The target is a bacterial TIM barrel protein: MKLGIAIAPKEALPSAFVVFRDDIETSMKKAHDMGFDGVELALLDSSQIKVEAVGDLCQKFHLDIPMISSGQVYAQGSLCFSSPDKEVRDEAIACIKTLIDLAERFGSMVNIGRVRGPIEPNEPYEISENRFLDSLDVVAQYAAPKGVVIAVEPVNRYELNFINRVDEAFKVISKLSRPNIKIMPDTFHMNIEESSIEATFLNYKDYIVYIHFADSNRLAPGMGHLNFPNIINVLKTAGYEGYVTAEILPHPTPDEAAMRAAKYLKTLLT

The starting binder is a 114-residue nanobody: QVQLVESGGGLVQAEGSLRLSCLVSGDLFSKGTVGWYRQAPGKQREFVARITSGGSILYADSVRGRFTISKDNSKKTLYLQMGSLQPEDTAVYYCRLRNKDSYWGQGTQVTVSS

Predicted starting complex, target first:
Amino acid sequence: MKLGIAIAPKEALPSAFVVFRDDIETSMKKAHDMGFDGVELALLDSSQIKVEAVGDLCQKFHLDIPMISSGQVYAQGSLCFSSPDKEVRDEAIACIKTLIDLAERFGSMVNIGRVRGPIEPNEPYEISENRFLDSLDVVAQYAAPKGVVIAVEPVNRYELNFINRVDEAFKVISKLSRPNIKIMPDTFHMNIEESSIEATFLNYKDYIVYIHFADSNRLAPGMGHLNFPNIINVLKTAGYEGYVTAEILPHPTPDEAAMRAAKYLKTLLT
Amino acid sequence: QVQLVESGGGLVQAEGSLRLSCLVSGDLFSKGTVGWYRQAPGKQREFVARITSGGSILYADSVRGRFTISKDNSKKTLYLQMGSLQPEDTAVYYCRLRNKDSYWGQGTQVTVSS
């Protein structure tokens, strides 16, 4: 397993959920010095970074970019795939396509979290779900020839009323014939929604391609009550060789949160 | 109150050009995302282009390379330079400002003759 940390450029929206929000070079240097193997980029669209400059920094600091996260797409006025408004769906799709182009250049995946949108309250479930599936199918078709995987992230019921658990994500994505659509769980959300974090990792091991680590209180692993030693042992048993990425609150400071996550997890991963 | 007023629409021959403007009243122009949307007769309104408050630009695939969006924060004005116009670009073009809320203009008609 490889260790990642979520970062954003300085220009990211205030709602970007990341540890480092410095300029990209400073943030990547910190990740390197603390022993992370990669960084997750939280972007609105591809214009927030210079592709060649970031590629050079990846070489300089020996960092992968395993994931480009789409949370900021949703944050800019609730752009989402399930919207009843075609113009909202079209804009969300256009944003995700720019992230897919960027992911192709870095060898990254792209996540679909809150950008999937809600089930709308005044229509049958299937109507909202079908708009989401149509939008997801468009971006998965665009991503396939580029070798880009789309990872759907279940989020807890307090954030969205659609796809709260891994089994729900599997059921929904199985309605599409797209082999490049996969699942990425987050241990913070799983603690709320799953009856067993460990069983979920075993039962869905063939569909899980990326994982967010956060403790029960969304602080660095080890600062809450989740049993990360057991979770990591189960992931090893499942044969998971991918990234586990800290997407955590930057408390007490960004640097201290990142250092605590790196120290705690590095001892468990070895 | 936020008000958006589009101008610059009209009749143009295919392969022609038009420049749309949208004047936005109030203090939200520089703080929100501003964009152009269009609605052809009998169709749903669709995305054309937008600029975020941070200056990030996005185009719909159907207009990329032909249209250029820009803004002037001091004039509170959003622009759309439309080139290589085709009959399929015929629509009412709407200006939109969004932050936590969404504000729409009345629209300006663009008609591209063959």
């Amino acid at each position: 397993m490889k260790l990642g940390i979520a970062i954003a450029p300085k220009e990211a929206l205030p709602s970007a959920f990341v540890v480092f929000r410095d300029d990209i070079e400073t943030s990547m240097k910190k990740a390197h010095d603390m022993g992370f193997d990669g960084v997750e980029l939280a972007l609105l669209d591809s214009s927030q970074i210079k592709v060649e400059a970031v590629g050079d920094l990846c070489q300089k600091f020996h960092l992968d970019i395993p994931m480009i996260s789409s949370g900021q797409v949703y944050a800019q006025g609730s752009l989402c795939f399930s919207s009843p408004d075609k113009e909202v769906r079209d804009e969300a799709i256009a944003c995700i396509k720019t992230l897919i182009d960027l992911a192709e250049r870095f060898g990254s995946m792209v996540n679909i979290g809150r950008v999937r949108g809600p089930i709308e309250p005044n229509e049958p479930y299937e109507i909202s779900e079908n708009r989401f599936l149509d939008s997801l199918d468009v971006v998965a078709q665009y991503a396939a020839p580029k070798g880009v995987v789309i990872a759907v992230e279940p989020v807890n019921r307090y954030e969205l009323n659609f796809i709260n658990r891994v089994d729900e994500a599997f059921k929904v994505i199985s309605k599409l014939s797209r082999p490049n659509i996969k699942i990425m769980p987050d241990t913070f959300h799983m603690n709320i929604e799953e009856s067993s974090i460990e069983a979920t990792f075993l039962n869905y091991k063939d569909y899980i391609v990326y994982i967010h680590f956060a403790d029960s209180n969304r602080l660095a692993p080890g600062m809450g009550h989740l049993n990360f030693p057991n979770i990591i042992n189960v992931l090893k048993t499942a044969g998971y060789e991918g990234y586990v990425t800290a997407e955590i609150l930057p408390h007490p400071t960004p640097d201290e949160a990142a250092m605590r996550a790196a120290k705690y997890l590095k001892t468990l991963l070895t | 109150q936020v008000q958006l007023v589009e101008s610059g629409g009209g009749l143009v021959q295919a392969e022609g050009s038009l420049r749309l403007s949208c004047l936005v009243s109030g203090d939200l122009f520089s703080k929100g995302t501003v964009g152009w949307y269009r609605q052809a007769p009998g169709k749903q309104r669709e995305f054309v282009a937008r600029i975020t408050s941070g200056g990030s630009i996005l185009y719909a695939d159907s207009v990329r390379g032909r249209f250029t969006i820009s803004k002037d924060n001091s004039k509170k004005t959003l622009y759309l330079q439309m080139g290589s116009l085709q009959p399929e670009d015929t629509a009412v073009y709407y200006c939109r400002l969004r932050n936590k809320d969404s504000y729409w203009g009345q629209g300006t008609q663009v008609t591209v003759s063959s």

Numbering runs sequentially along each chain, without an antibody scheme. Every structure and outcome here is computed, not measured.

The site is largely helical and rich in acids. Binder Arg50 in CDR2 forms salt bridges with target Asp45 and Glu91, and binder Arg98 in CDR3 also pairs with that glutamate. Binder Leu58 rests against target Ala94 and Cys95. The nanobody's framework contributes too, including salt bridges from its Arg45 and Asp61 to target Glu87 and Lys97, respectively.

## Variant 1

R50I and R98S replace both arginines that pair with target Glu91, one of which also reaches Asp45. How does affinity compare with the starting design's?

Result: Predicted affinity is lower. No reliable pose emerges, plausibly because neither isoleucine nor serine can balance the target's negative charge.

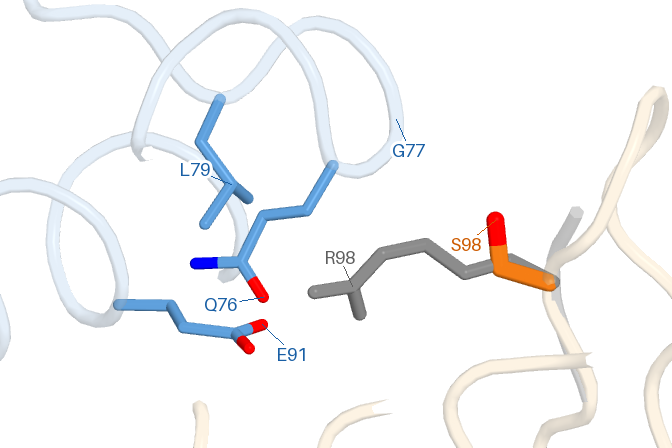
R98S overlaid on the earlier pose, with the old side chain gray, the new one orange, and target Gln76, Leu79 and Glu91 blue. Throughout, dashed lines are the polar contacts of just the one model drawn; a bond that most other predictions lack is treated as absent in the text.

## Variant 2

Binder Gly54 has no stable target contact, and Ile57 only grazes target Asp45 and Ser47. If we introduce G54D and I57T, does binding go down?

Result: No, predicted binding goes up, and this becomes the current lead. Neither new residue holds a contact, so the benefit may be indirect. Binder Gln44 gains a hydrogen bond to the backbone of target Pro84, while binder Arg45 and Phe47 settle against target Glu87.

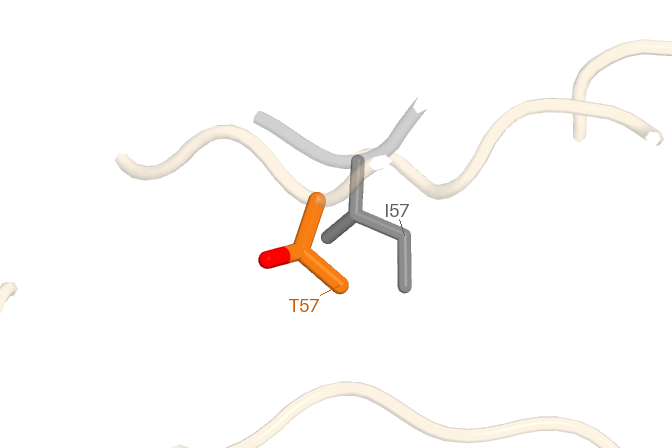
I57T, with no target residue near enough to draw.

## Variant 3

Binder Arg96 has no lasting partner on the target, whereas Arg98 pairs with target Glu91. Do R96K and R98D together favor binding or disfavor it?

Result: They strongly disfavor it in the prediction, leaving the pose uncertain. Placing aspartate near a glutamate probably turns attraction into repulsion, though that change is not tested alone.

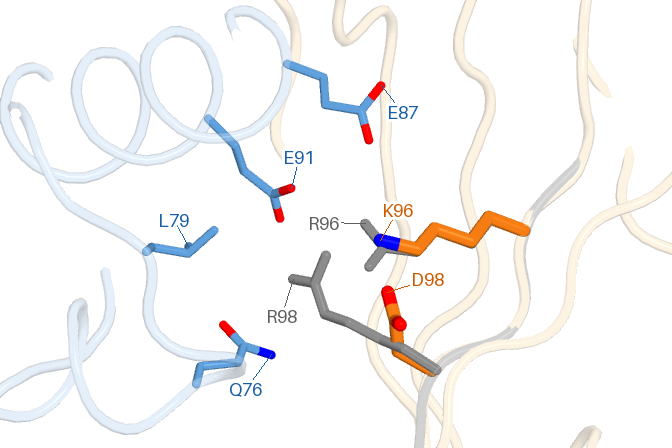
R98D and R96K overlaid on the earlier pose, near target Glu87 and Glu91.

## Variant 4

Binder Ser56 hydrogen-bonds to target Asp45 and Ser47, binder Leu58 meets target Ala94 and Cys95, and binder Arg96 is unengaged. Is the S56R, L58M, R96M variant better, worse or the same as the current lead?

Result: Much worse, by prediction, with no dependable pose. Arginine may be too bulky at position 56, but the three effects cannot be separated.

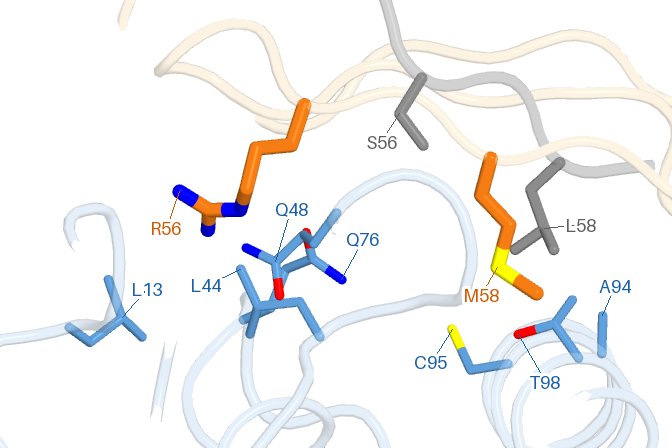
L58M and S56R with target Leu44, Gln48, Ala94 and Cys95.

## Variant 5

R50Q and R98T replace the arginines facing target Glu91, while L58R replaces the leucine on target Ala94 and Cys95. Does this raise, lower or preserve binding?

Result: It lowers predicted binding sharply. The binder cannot be placed reliably, perhaps because charge leaves the acidic patch and appears beside a nonpolar one.

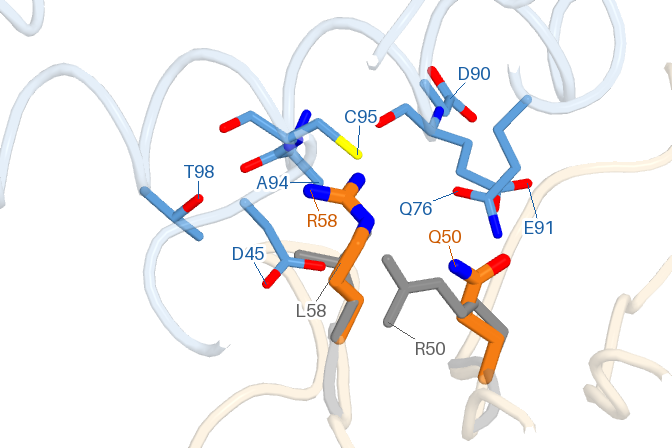
L58R and R50Q overlaid on the earlier pose, near target Asp45, Glu91, Ala94 and Cys95.

## Variant 6

R50H changes the residue bridging target Asp45 and Glu91, and R96Y changes one with no regular contact. Would this variant bind more weakly than the current lead, or more strongly?

Result: Far more weakly, the prediction says, and no clear pose forms. Histidine is shorter than arginine and mostly neutral, so it probably cannot hold both acids.

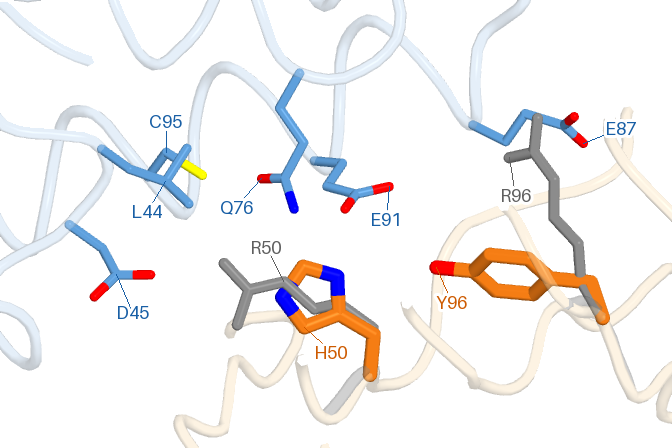
R50H and R96Y overlaid on the earlier pose, near target Asp45, Glu87 and Glu91.

## Variant 7

Binder Thr33 hydrogen-bonds to target Gln76. Binder Leu58 lies on target Ala94 and Cys95, and binder Tyr59 skims that alanine. Imagine the current lead with T33Q, L58R and Y59R: how would affinity compare?

Result: Computed affinity is much lower, and the pose is unresolved. Two arginines may suit this nonpolar patch poorly, and the hydrogen bond may also suffer.

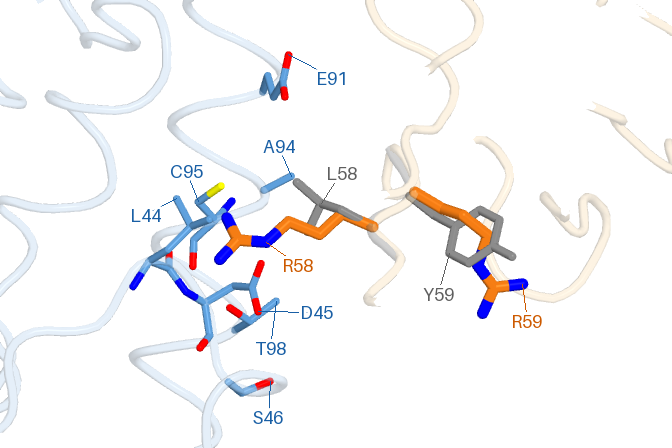
L58R and Y59R overlaid on the earlier pose, near target Asp45, Ala94 and Cys95.

## Variant 8

R50K alters the partner of target Asp45 and Glu91, while L58I and Y59K alter the residues beside target Ala94. If we introduce all three, does binding go down?

Result: Yes, predicted binding drops steeply, with no trustworthy pose. Keeping positive charge at 50 and a hydrocarbon at 58 is not enough here; altered shapes or the lost tyrosine could be responsible.

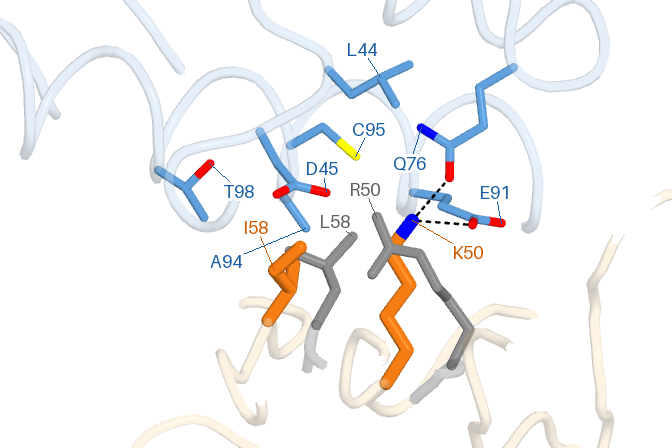
R50K and L58I with target Asp45, Glu91, Ala94 and Cys95.

## Variant 9

S56G replaces the serine bonded to target Asp45 and Ser47, L58V shortens the side chain on target Ala94 and Cys95, and N99K changes a residue without stable contacts. Does this favor binding or disfavor it?

Result: It favors predicted binding, and all three changes enter the current lead. Binder Gly56 merely brushes the serine's partners, Val58 keeps the leucine's and adds target Asp45, and binder Lys99 stays unengaged. Binder Phe47 gains packing against target Ala94, as does binder Arg50 against target Glu91, while binder Arg45 loses its packing on target Glu87. Smaller side chains may let CDR2 settle differently.

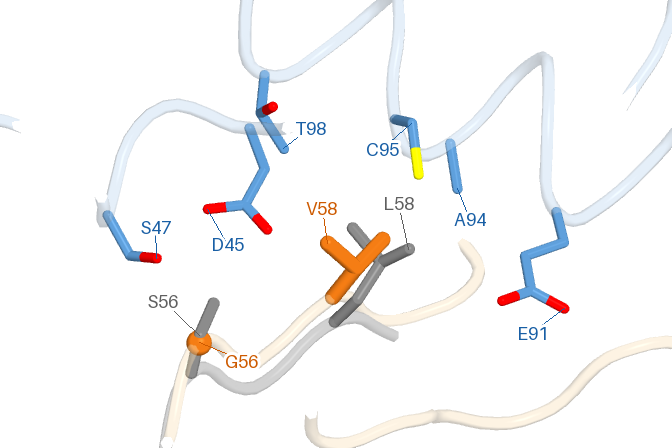
L58V and S56G with target Asp45, Ser47, Ala94 and Cys95.

## Variant 10

Three light contacts come next: binder Thr52 with target Leu44, Asp45 and Gln76, binder Asp54 now with target Glu11, and binder Gly56 with target Asp45 and Ser47. Is the T52S, D54N, G56D variant better, worse or the same?

Result: Far worse, as modelled, without a settled pose. One possible cause is repulsion between the new binder Asp56 and target Asp45.

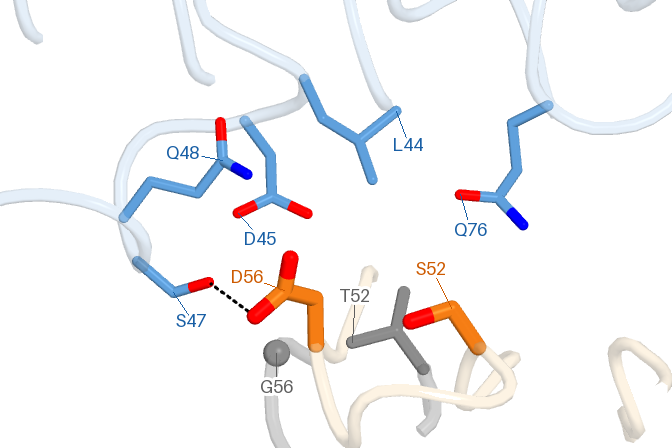
G56D and T52S with target Leu44, Asp45, Ser47 and Gln76.

## Variant 11

T33M replaces the hydrogen-bond partner of target Gln76, and R98Y a salt-bridge partner of target Glu91. Does the pair raise, lower or preserve binding?

Result: It greatly lowers computed binding. No pose is convincing, perhaps because methionine lacks threonine's hydroxyl and tyrosine lacks arginine's charge.

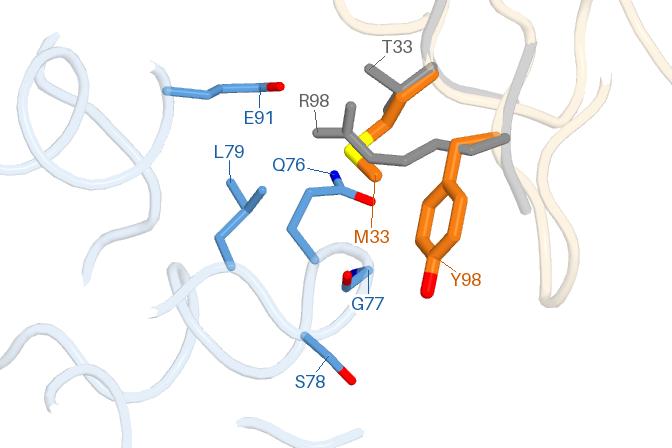
R98Y and T33M overlaid on the earlier pose, near target Gln76, Leu79 and Glu91.

## Variant 12

Binder Arg50 bridges target Asp45 and Glu91, and binder Tyr59 just reaches target Ala94. Would the R50P, Y59Q variant bind more weakly or more strongly?

Result: It is expected to bind much more weakly, and its placement is uncertain. Proline cannot form salt bridges and may also distort the strand.

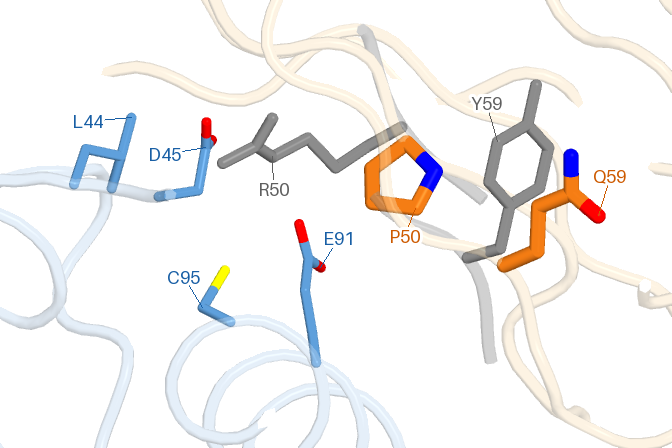
R50P and Y59Q with target Leu44, Asp45, Glu91 and Cys95.

## Variant 13

Imagine T33Y, R50Y and R98N, replacing the threonine bonded to target Gln76 and both arginines paired with target Glu91. How would affinity compare with the current lead's?

Result: Predicted affinity is far lower, with no credible pose. Neutral replacements probably leave the acids unpaired, and two new rings may crowd the interface.

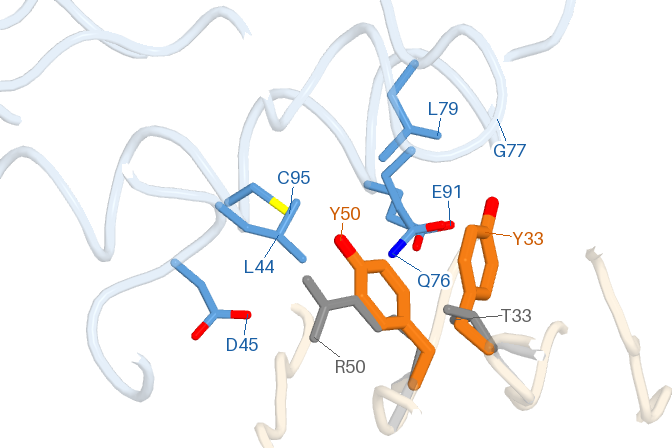
R50Y and T33Y overlaid on the earlier pose, near target Asp45, Gln76 and Glu91.

## Variant 14

In the current lead, Tyr59 and Arg96 only graze target Ala94 and Glu91, respectively. If we introduce Y59F and R96Q, does binding go down?

Result: Yes, modelled binding falls a long way, and the pose becomes unreliable. Such faint contacts do not explain so large a loss.

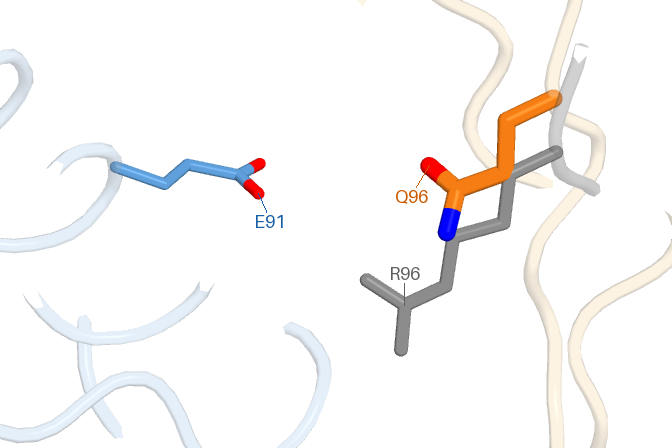
R96Q with target Glu91.

## Variant 15

R50K replaces the arginine spanning target Asp45 and Glu91, and G56S replaces the glycine skimming target Asp45 and Ser47. Does this combination favor binding or disfavor it?

Result: It heavily disfavors predicted binding. Binder Lys50 keeps the packing and salt bridge with target Glu91 but loses Asp45. Binder Ser56 hydrogen-bonds to target Ser47, and binder Trp104 now leans on target Glu87. Since earlier leads carry Ser56, lysine is the likelier cause: it lacks the broad, forked tip with which arginine can engage two acids.

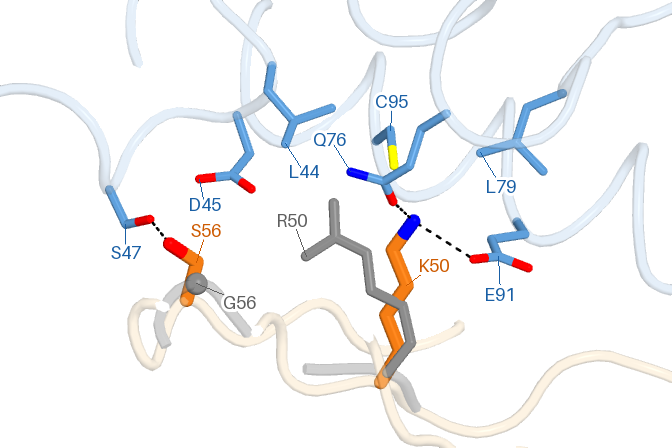
R50K and G56S with target Asp45, Ser47 and Glu91.

## Variant 16

Binder Lys31 has no persistent contact, binder Val58 sits against target Asp45, Ala94 and Cys95, and binder Arg96 brushes target Glu91. Is the K31T, V58L, R96A variant better, worse or the same?

Result: Better, by prediction, so it becomes the current lead. Binder Leu58 covers target Ala94 and Cys95, while binder Thr31 and Ala96 hold no contacts. Binder Arg50 loses its packing on target Glu91 but keeps both salt bridges. These contacts do not readily explain the gain.

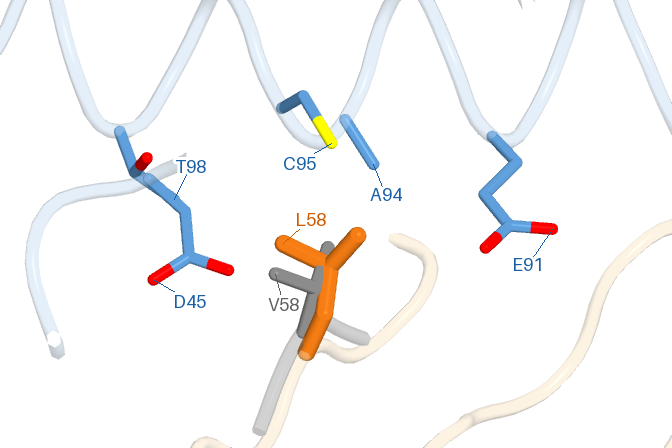
V58L with target Asp45, Glu91, Ala94 and Cys95.

## What the target wants

The best design overall is variant 16: QVQLVESGGGLVQAEGSLRLSCLVSGDLFSTGTVGWYRQAPGKQREFVARITSDGGTLYADSVRGRFTISKDNSKKTLYLQMGSLQPEDTAVYYCALRKKDSYWGQGTQVTVSS

It carries K31T, G54D, S56G, I57T, R96A and N99K, with leucine restored at 58. It is predicted to bind far better than the start, and its interface is modelled with confidence.

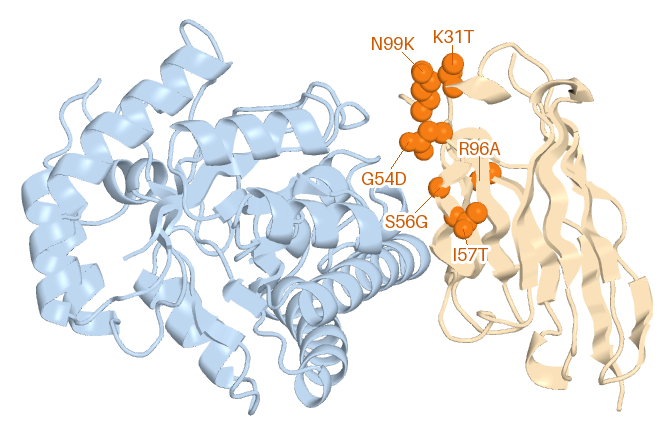
The final complex, with the target pale blue, the binder pale orange and side chains that differ from the start as orange spheres.

The predictions favor arginine at binder position 50, spanning target Asp45 and Glu91, and at binder position 98, sharing that glutamate. Every variant replacing either fares worse, even with lysine at 50, although none is a single change. They also favor leucine or valine at binder position 58, against target Ala94 and Cys95, and a small neutral residue such as glycine at binder position 56.

The favored design keeps its framework contacts. Binder Tyr37 and Phe47 lay aromatic rings along the target helix from Glu87 to Ala94. Binder Gln44 rests on target Lys86, and binder Arg45, Glu46 and Asp61 pair with target Glu87, Lys86 and Lys97, respectively.

On the binder, the predictions discourage acids at 56 or 98, arginine at 56 or 58, and replacing Thr33 or Tyr59, all on the evidence of combined changes. Positive charge appears most useful where it meets a target acid directly, since the best design does without Lys31 and Arg96.